The target is a glycerol dehydratase reactivase beta/small subunit family protein from Fusobacterium; the sequence may be one domain of it.

Target sequence: MDEFIGIHIHINKKIASNSVIKSIFWGIEEEGIPYKTYEIEEGNSDSLGYEASKISRLGVGIGVDDNYITLYYEKLNLGEALFKYKTLSKENILRSLGKNAARLIKGEPFTIPKD

Starting antibody Fv, heavy chain (HC) then light chain (LC), each numbered sequentially from its own first residue: VH: EVQLQESGPSLVKPSQTLSLTCSVTGDSITNGSWSWIRKFPGNKLEYMGYIFYEDYTYYHPSLKSRISITRDTSKNQYYLQLNSVTTEDTATYYCARLAKGYWGQGTSVTVSS VL: DIVLTQSPATLSVTPGDSVSLSCRASQSVMLLLHWYQQKSHESPRLLIKYADTLDSGIPSRFSGSGSGTDFTLSINSVETEDFGMYFCQQSDGNTTTFGGGTKLEIK

Nothing here has been measured in a laboratory: the structures are computed, and each effect is called from the interface score of a structure prediction model.

## Candidate 1: LC M30V

This mutation sits in CDR-L1. In the starting design, the first reference, LC Met30 packs against target Ile11, Ala16, Thr37 and Glu39. Replacing it with valine is predicted to improve binding, so this candidate becomes the reference. Val30 keeps Ile11, Thr37 and Glu39 but gives up Ala16, while LC Ser67 now rests on target Ser17. A compact, fully hydrophobic side chain probably suits this spot better than a long, flexible one, although the contact list alone would not have foretold the gain.

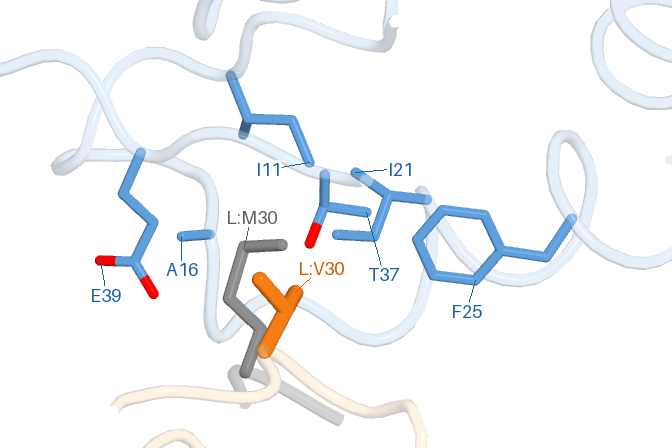
LC M30V near target Ile11, Ala16, Ile21, Phe25, Thr37 and Glu39, with the old side chain in gray, the new one in orange and target residues in blue. The close-ups each come from a single predicted structure, whose polar contacts are dashed; the description keeps to bonds found in a majority of the models.

## Candidate 2: HC A99S

HC Ala99, in CDR-H3, lies against target Glu29. Serine adds a single hydroxyl group. The mutation is predicted to be tolerated, with no real change in the modelled interaction, and the reference stays as it was. Ser99 hydrogen-bonds to Glu29 where alanine only packed. One polar contact seems to have replaced another modest contact at little net cost or benefit.

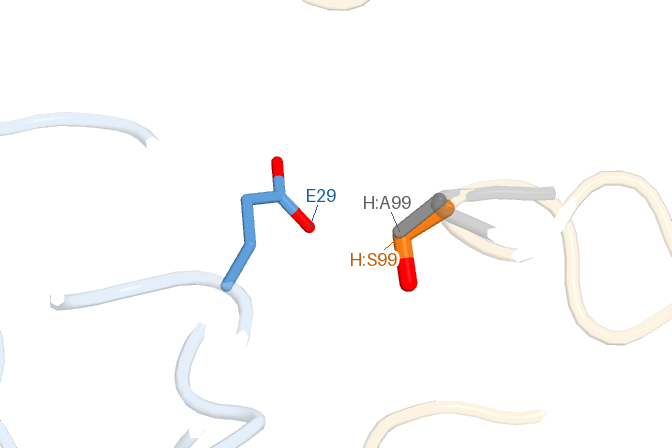
HC A99S beside target Glu29.

## Candidate 3: HC F52W

In CDR-H2, HC Phe52 packs on target Ile5, Ile33 and Pro34, a greasy patch. Tryptophan is larger but still aromatic. Binding is predicted to be about equal to the reference, which is kept. Trp52 holds on to Ile33 and Pro34 but leaves Ile5, and neighboring HC Tyr53 loses its packing on target Ile105. The likely reason for the neutral result is that another large aromatic ring preserves most of the hydrophobic contact.

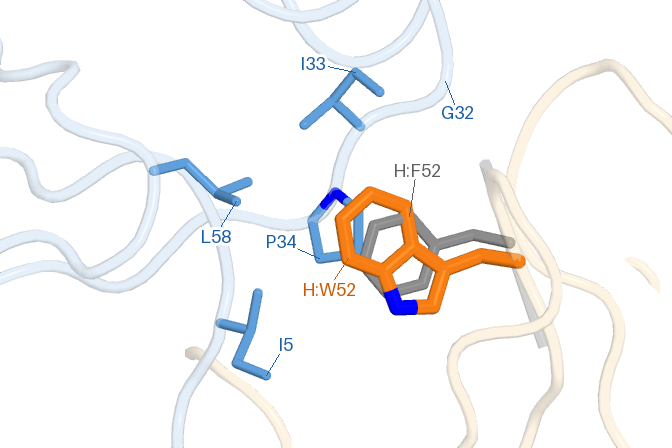
HC F52W near target Ile5, Gly32, Ile33, Pro34 and Leu58.

## Candidate 4: HC Y50K/F52S

Two CDR-H2 mutations arrive together. HC Tyr50 packs on target Pro34, and HC Phe52 covers Ile5, Ile33 and Pro34. The pair is expected to hurt binding, and the reference does not change. Lys50 finds no lasting partner on the target, while Ser52 makes only slight contact with Gly32 and Pro34. Swapping two aromatic rings for a charged chain and a small polar one probably strips away hydrophobic contact, but the pair cannot show which change costs more.

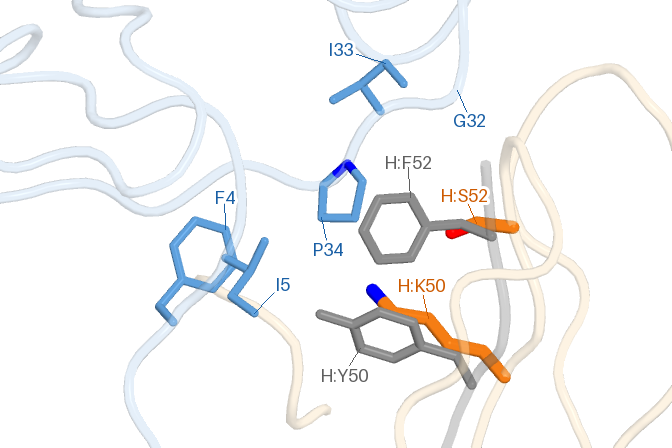
HC Y50K and F52S near target Phe4, Ile5, Gly32, Ile33 and Pro34.

## Candidate 5: HC Y53I/LC L31Q

This candidate alters both chains. HC Tyr53, in CDR-H2, packs on target Ile33, Ile105 and Lys106; LC Leu31, in CDR-L1, packs on Ile21 and Lys22. The combination is predicted to be strongly damaging, so the reference carries on. Ile53 retains only Ile33, and Gln31 grazes Asn18, Ser19 and Lys22 without holding Ile21. LC Val30 also loses Thr37, though HC Ser33 gains a backbone-to-backbone hydrogen bond with Gly32. Lost aromatic and hydrophobic contact is the plausible cause, with the blame left undivided.

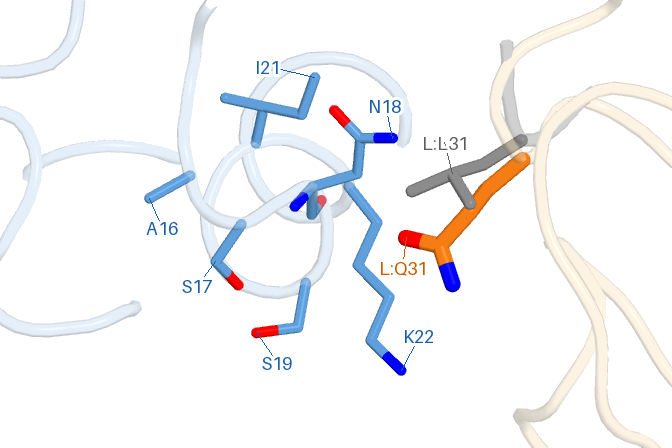
LC L31Q near target Ala16, Ser17, Asn18, Ser19, Ile21 and Lys22.

## Candidate 6: HC F52E

Here HC Phe52 is tested alone again, this time as glutamate. The phenylalanine packs on target Ile5, Ile33 and Pro34. The modelled interaction becomes far weaker, and the reference is retained. The model cannot place Glu52 with confidence, so no new contact can be described. A negative charge is probably a poor replacement for an aromatic ring facing two isoleucines and a proline.

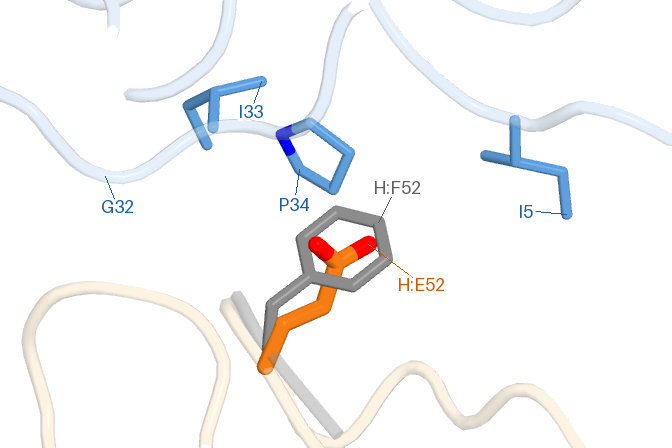
HC F52E near target Ile5, Gly32, Ile33 and Pro34.

## Candidate 7: HC Y53I/LC L32F

HC Tyr53 packs on target Ile33, Ile105 and Lys106, and LC Leu32, in CDR-L1, packs on Phe25 and Tyr35. Both are replaced by other hydrophobic residues. Together they are predicted to impair binding severely; the reference is unchanged. Neither new side chain settles into a trustworthy position. Phenylalanine may be too bulky for the leucine's place, and isoleucine lacks tyrosine's ring and hydroxyl, but the two effects cannot be separated.

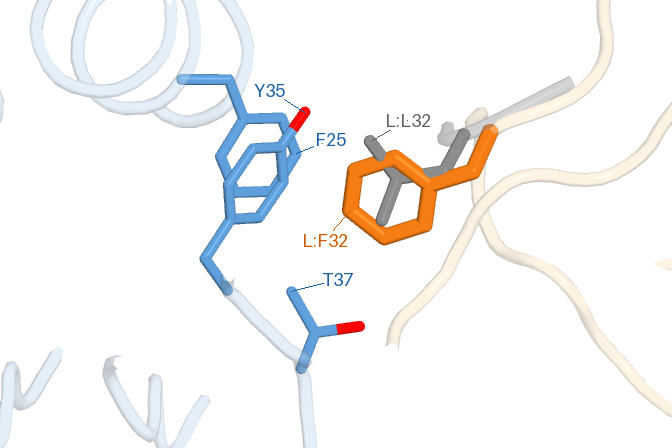
LC L32F near target Phe25, Tyr35 and Thr37.

## Candidate 8: HC E54G/LC T53D

HC Glu54, in CDR-H2, has no steady contact with the target. LC Thr53, in CDR-L2, hydrogen-bonds to target Lys22. The double mutation is predicted to be advantageous, and it is carried forward as the new reference. Asp53 forms a salt bridge with Lys22, while Gly54 still touches nothing. On the heavy chain, Asn31 gains a hydrogen bond to Lys106, and the Tyr53 side chain gains one to the Lys106 backbone. Opposite charges at Lys22 offer a sensible partial explanation, but the contribution of E54G remains unknown.

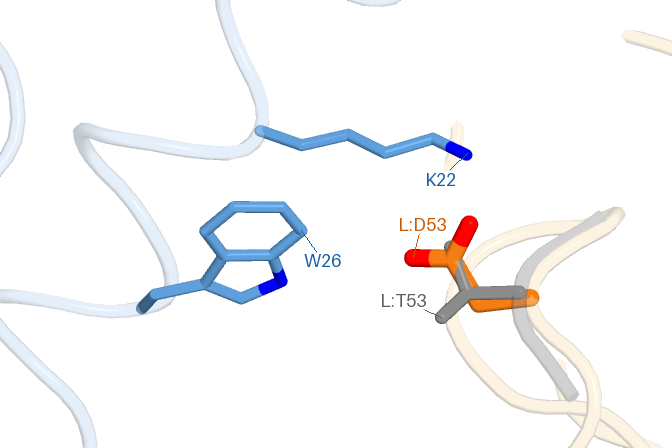
LC T53D near target Lys22 and Trp26.

## Candidate 9: LC Y50R

LC Tyr50, in CDR-L2, packs on target Lys22, Phe25 and Trp26, and its backbone hydrogen-bonds to Lys22. Arginine brings a positive charge. A large loss of binding is predicted, leaving the reference in place. Arg50 does form a salt bridge with target Glu29 and still packs on Phe25, but its contacts with Lys22 and Trp26 go. The whole pose shifts, and contacts from HC Asn31, LC Val30 and LC Leu31 disappear too. Placing a positive charge near Lys22 while removing an aromatic ring is the likely problem, one that the new salt bridge does not offset.

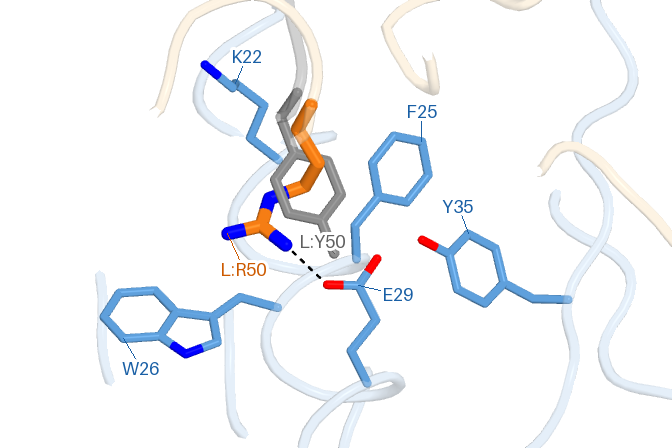
LC Y50R near target Lys22, Phe25, Trp26, Glu29 and Tyr35.

## Candidate 10: HC N31S/K100R

HC Asn31, in CDR-H1, hydrogen-bonds to target Lys106, while HC Lys100, in CDR-H3, has no steady target contact. The pair is predicted to leave binding roughly level, so the reference stands. Ser31 loses the bond to Lys106, and Arg100 only brushes Glu29 and Glu30. LC Asp92 also stops packing on Lys36. The contacts do not show clearly what balances these losses.

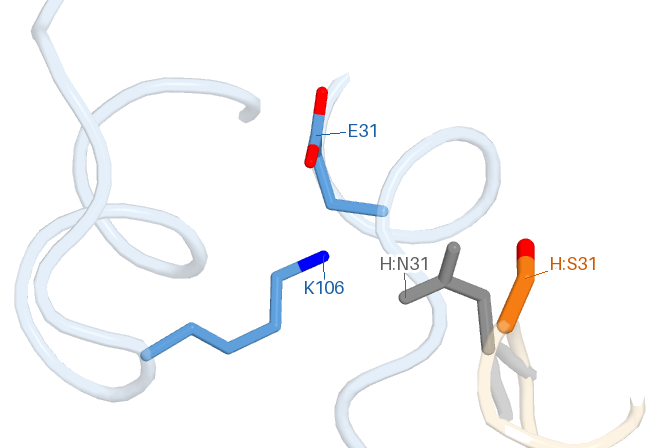
HC N31S near target Glu31 and Lys106.

## Candidate 11: LC N94D

LC Asn94, in CDR-L3, packs on target Phe4. Aspartate has nearly the same size but carries a negative charge. No meaningful change is predicted, and the reference persists. Asp94 still packs on Phe4. Elsewhere on the light chain, Lys49 reaches Trp26, Tyr50 hydrogen-bonds to Tyr35 and Asp53 to Trp26, whereas Val30 loses Ile11 and Thr37. The similar shape probably explains why the local contact survives.

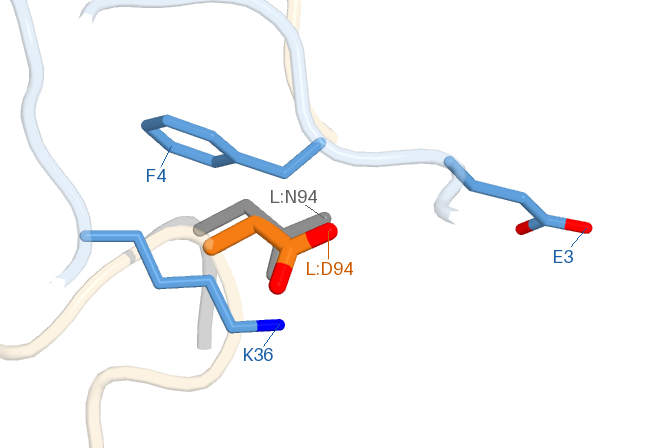
LC N94D near target Glu3, Phe4 and Lys36.

## Candidate 12: LC S28T/L32S

Both mutations are in CDR-L1. LC Ser28 hydrogen-bonds to target Glu39, and LC Leu32 packs on Phe25 and Tyr35. The candidate is expected to hurt binding badly, and the reference is not replaced. Thr28 keeps its hydrogen bond and adds packing on Glu39. Ser32 hydrogen-bonds to Tyr35 but no longer packs on Phe25. The loss of a hydrophobic side chain at position 32 is the likelier cause, though the pair does not prove it.

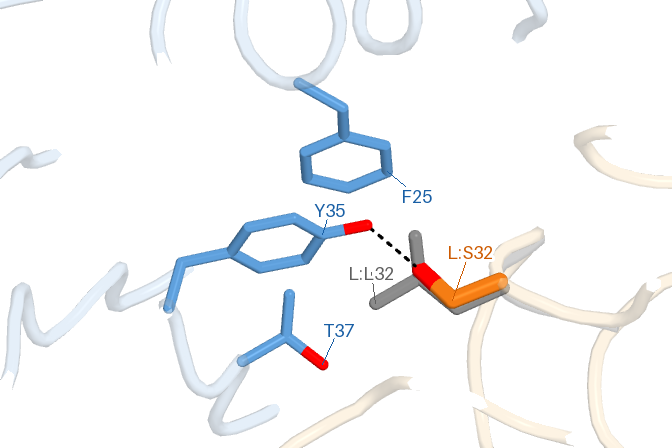
LC L32S near target Phe25, Tyr35 and Thr37.

## Candidate 13: LC G93E/N94D

N94D returns with a neighboring CDR-L3 mutation. LC Gly93 shares a backbone-to-backbone hydrogen bond with target Tyr35, and LC Asn94 packs on Phe4. Binding is predicted to worsen, so the reference remains. Glu93 loses that bond and has only a faint contact with Lys36. Asp94 keeps Phe4 but sits near the like-charged Asp2. HC Asn31 loses Lys106, and LC Val30 trades Thr37 and Glu39 for Ala16. Since N94D alone is tolerated, suspicion falls on G93E or on the combination; added negative charge near Asp2 may contribute.

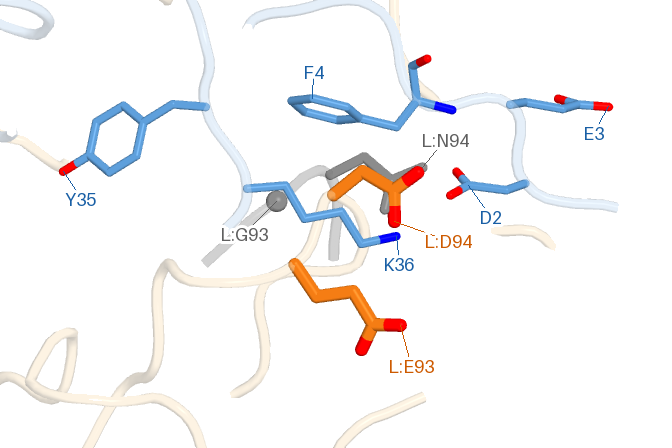
LC G93E and N94D near target Asp2, Glu3, Phe4, Tyr35 and Lys36.

## Candidate 14: LC V30T/L32M

In CDR-L1, LC Val30 packs on target Ile11, Thr37 and Glu39, and LC Leu32 on Phe25 and Tyr35. The modelled interaction gets weaker with both mutations, and the reference holds. Thr30 hydrogen-bonds to Thr37 and packs on Glu39 but drops Ile11; Met32 keeps both of its partners. LC Lys49, Tyr50 and Asp53 gain contacts with Trp26 or Tyr35, while LC Asp92 loses Lys36. Threonine's extra polarity near Ile11 may be unfavorable, but Met32 could also matter.

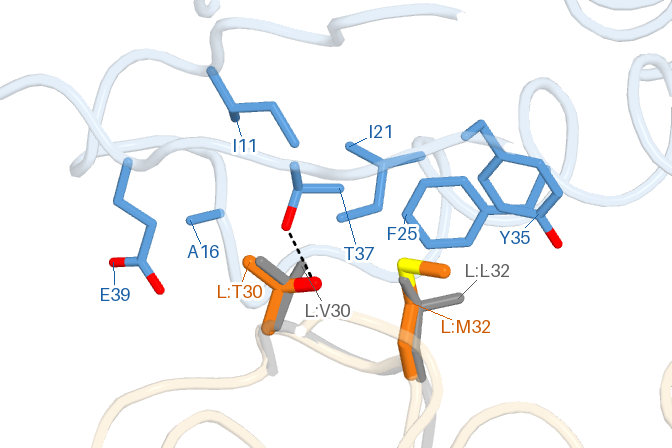
LC V30T and L32M near target Ile11, Ala16, Ile21, Phe25, Tyr35, Thr37 and Glu39.

## Candidate 15: LC L31R

LC Leu31 packs on target Ile21 and Lys22. This time it is changed alone, to arginine. The mutation is predicted to be heavily damaging, and the reference stays put. Arg31 hydrogen-bonds to Asn18 and packs on Asn18, Ser19 and Lys22, so it has plenty of neighbors. Yet it leaves Ile21 and puts its positive charge close to that of Lys22, the probable source of trouble. HC Asn31, Phe52 and Tyr53 each lose a contact as well.

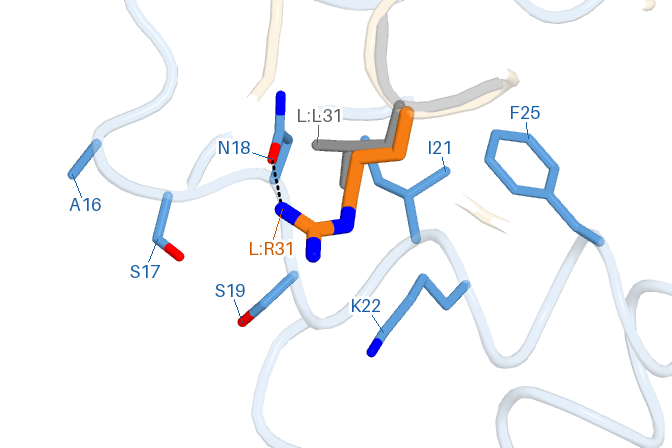
LC L31R near target Ala16, Ser17, Asn18, Ser19, Ile21, Lys22 and Phe25.

## Candidate 16: HC Y58A

HC Tyr58 is in CDR-H2 but makes no steady contact with the target. Alanine removes nearly all of its side chain. The mutation is predicted to improve binding, and this candidate takes over as the reference. Ala58 touches nothing either. LC Asn94 now hydrogen-bonds to target Lys36 instead of packing on Phe4, while LC Asp92 loses Lys36 and LC Gly93 its bond with Tyr35. These contacts do not explain the gain.

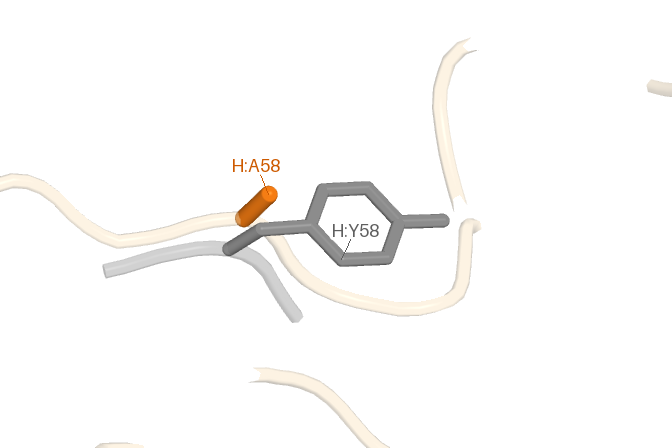
HC Y58A, with no target residue close enough to be drawn.

## Candidate 17: HC Y53N

HC Tyr53 packs on target Ile33, Ile105 and Lys106, and its side chain hydrogen-bonds to the Lys106 backbone. Asparagine is polar but smaller and has no ring. Binding is predicted to be impaired, and the reference is kept. Asn53 holds only Ile33. HC Asn31 also loses Lys106 and LC Asn94 loses Lys36, despite new light-chain contacts with Phe25, Tyr35 and Lys36. Losing the aromatic ring's broad contact is the likely reason.

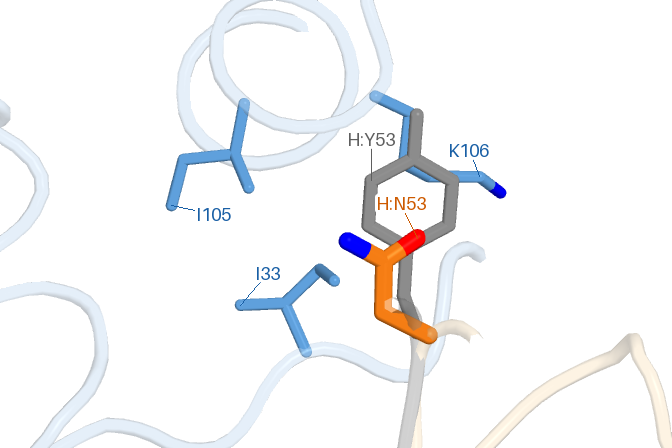
HC Y53N near target Ile33, Ile105 and Lys106.

## Candidate 18: HC N31T/A99Y

HC Asn31 hydrogen-bonds to target Lys106, and HC Ala99 packs on Glu29. The two mutations together are expected to hurt, so the reference is unchanged. Thr31 has no steady contact, and Tyr99 packs on Glu29 just as alanine did. LC Asn94 gives up Lys36 for Phe4, while LC Asp92 and Gly93 regain contacts with Lys36 and Tyr35. Tyrosine's bulk apparently buys no new partner, but the fault cannot be assigned to either mutation.

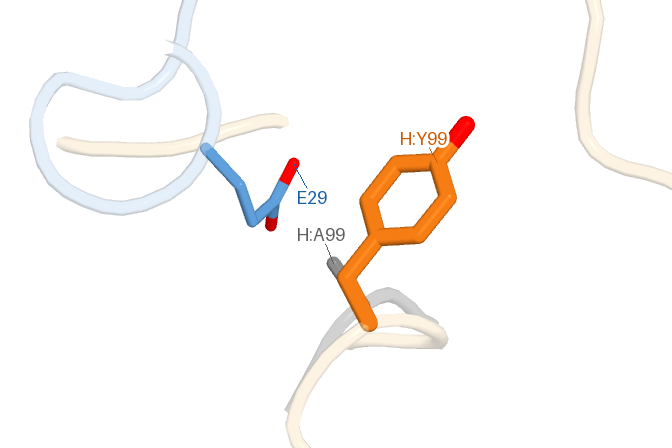
HC A99Y beside target Glu29.

## The final reference

The overall best is candidate 16, which combines LC M30V, HC E54G, LC T53D and HC Y58A. Its binding is predicted to be far better than that of the starting design.

Final design, HC then LC: VH: EVQLQESGPSLVKPSQTLSLTCSVTGDSITNGSWSWIRKFPGNKLEYMGYIFYGDYTAYHPSLKSRISITRDTSKNQYYLQLNSVTTEDTATYYCARLAKGYWGQGTSVTVSS VL: DIVLTQSPATLSVTPGDSVSLSCRASQSVVLLLHWYQQKSHESPRLLIKYADDLDSGIPSRFSGSGSGTDFTLSINSVETEDFGMYFCQQSDGNTTTFGGGTKLEIK

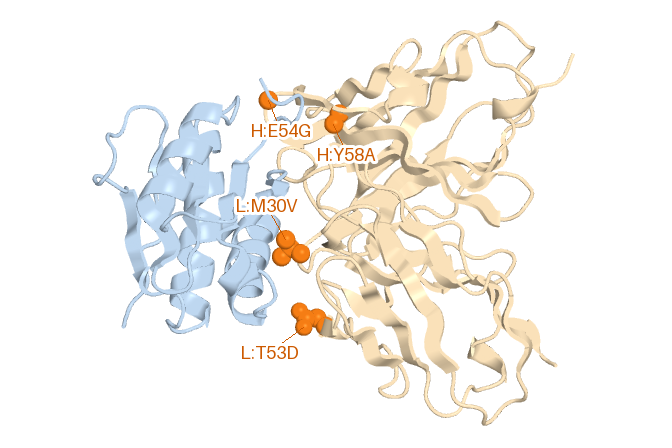
The whole final complex, with the target in pale blue, the binder in pale orange and the side chains that differ from the start as orange spheres.

## What this target wants from a binder

On the heavy chain, the predictions favor a large aromatic residue at position 52, against target Ile5, Ile33 and Pro34: tryptophan is tolerated, glutamate is very damaging, and serine fails alongside Y50K. Tyrosine is favored at 53, where it spans Ile33, Ile105 and Lys106. Asparagine alone is worse, and isoleucine appears only in poor pairs.

On the light chain, leucine is favored at 31 and 32, facing Ile21 and Lys22, and Phe25 and Tyr35. Arginine at 31 is clearly harmful; the evidence at 32 is less certain because every variant came with a partner. Valine suits position 30 better than methionine, while threonine there was tested only in a losing pair.

Target Lys22 calls for negative charge nearby, supplied by LC Asp52 and Asp53, though the benefit of Asp53 was never separated from HC E54G. Tyrosine is preferred at LC 50. Positive charge at LC 31 or 50 is best avoided.

Other positions are more forgiving. HC 99 accepts serine, and LC 94 accepts aspartate, but not together with glutamate at 93. HC Y58A is a reminder that a residue without target contacts can still affect the prediction, for reasons the contacts do not reveal.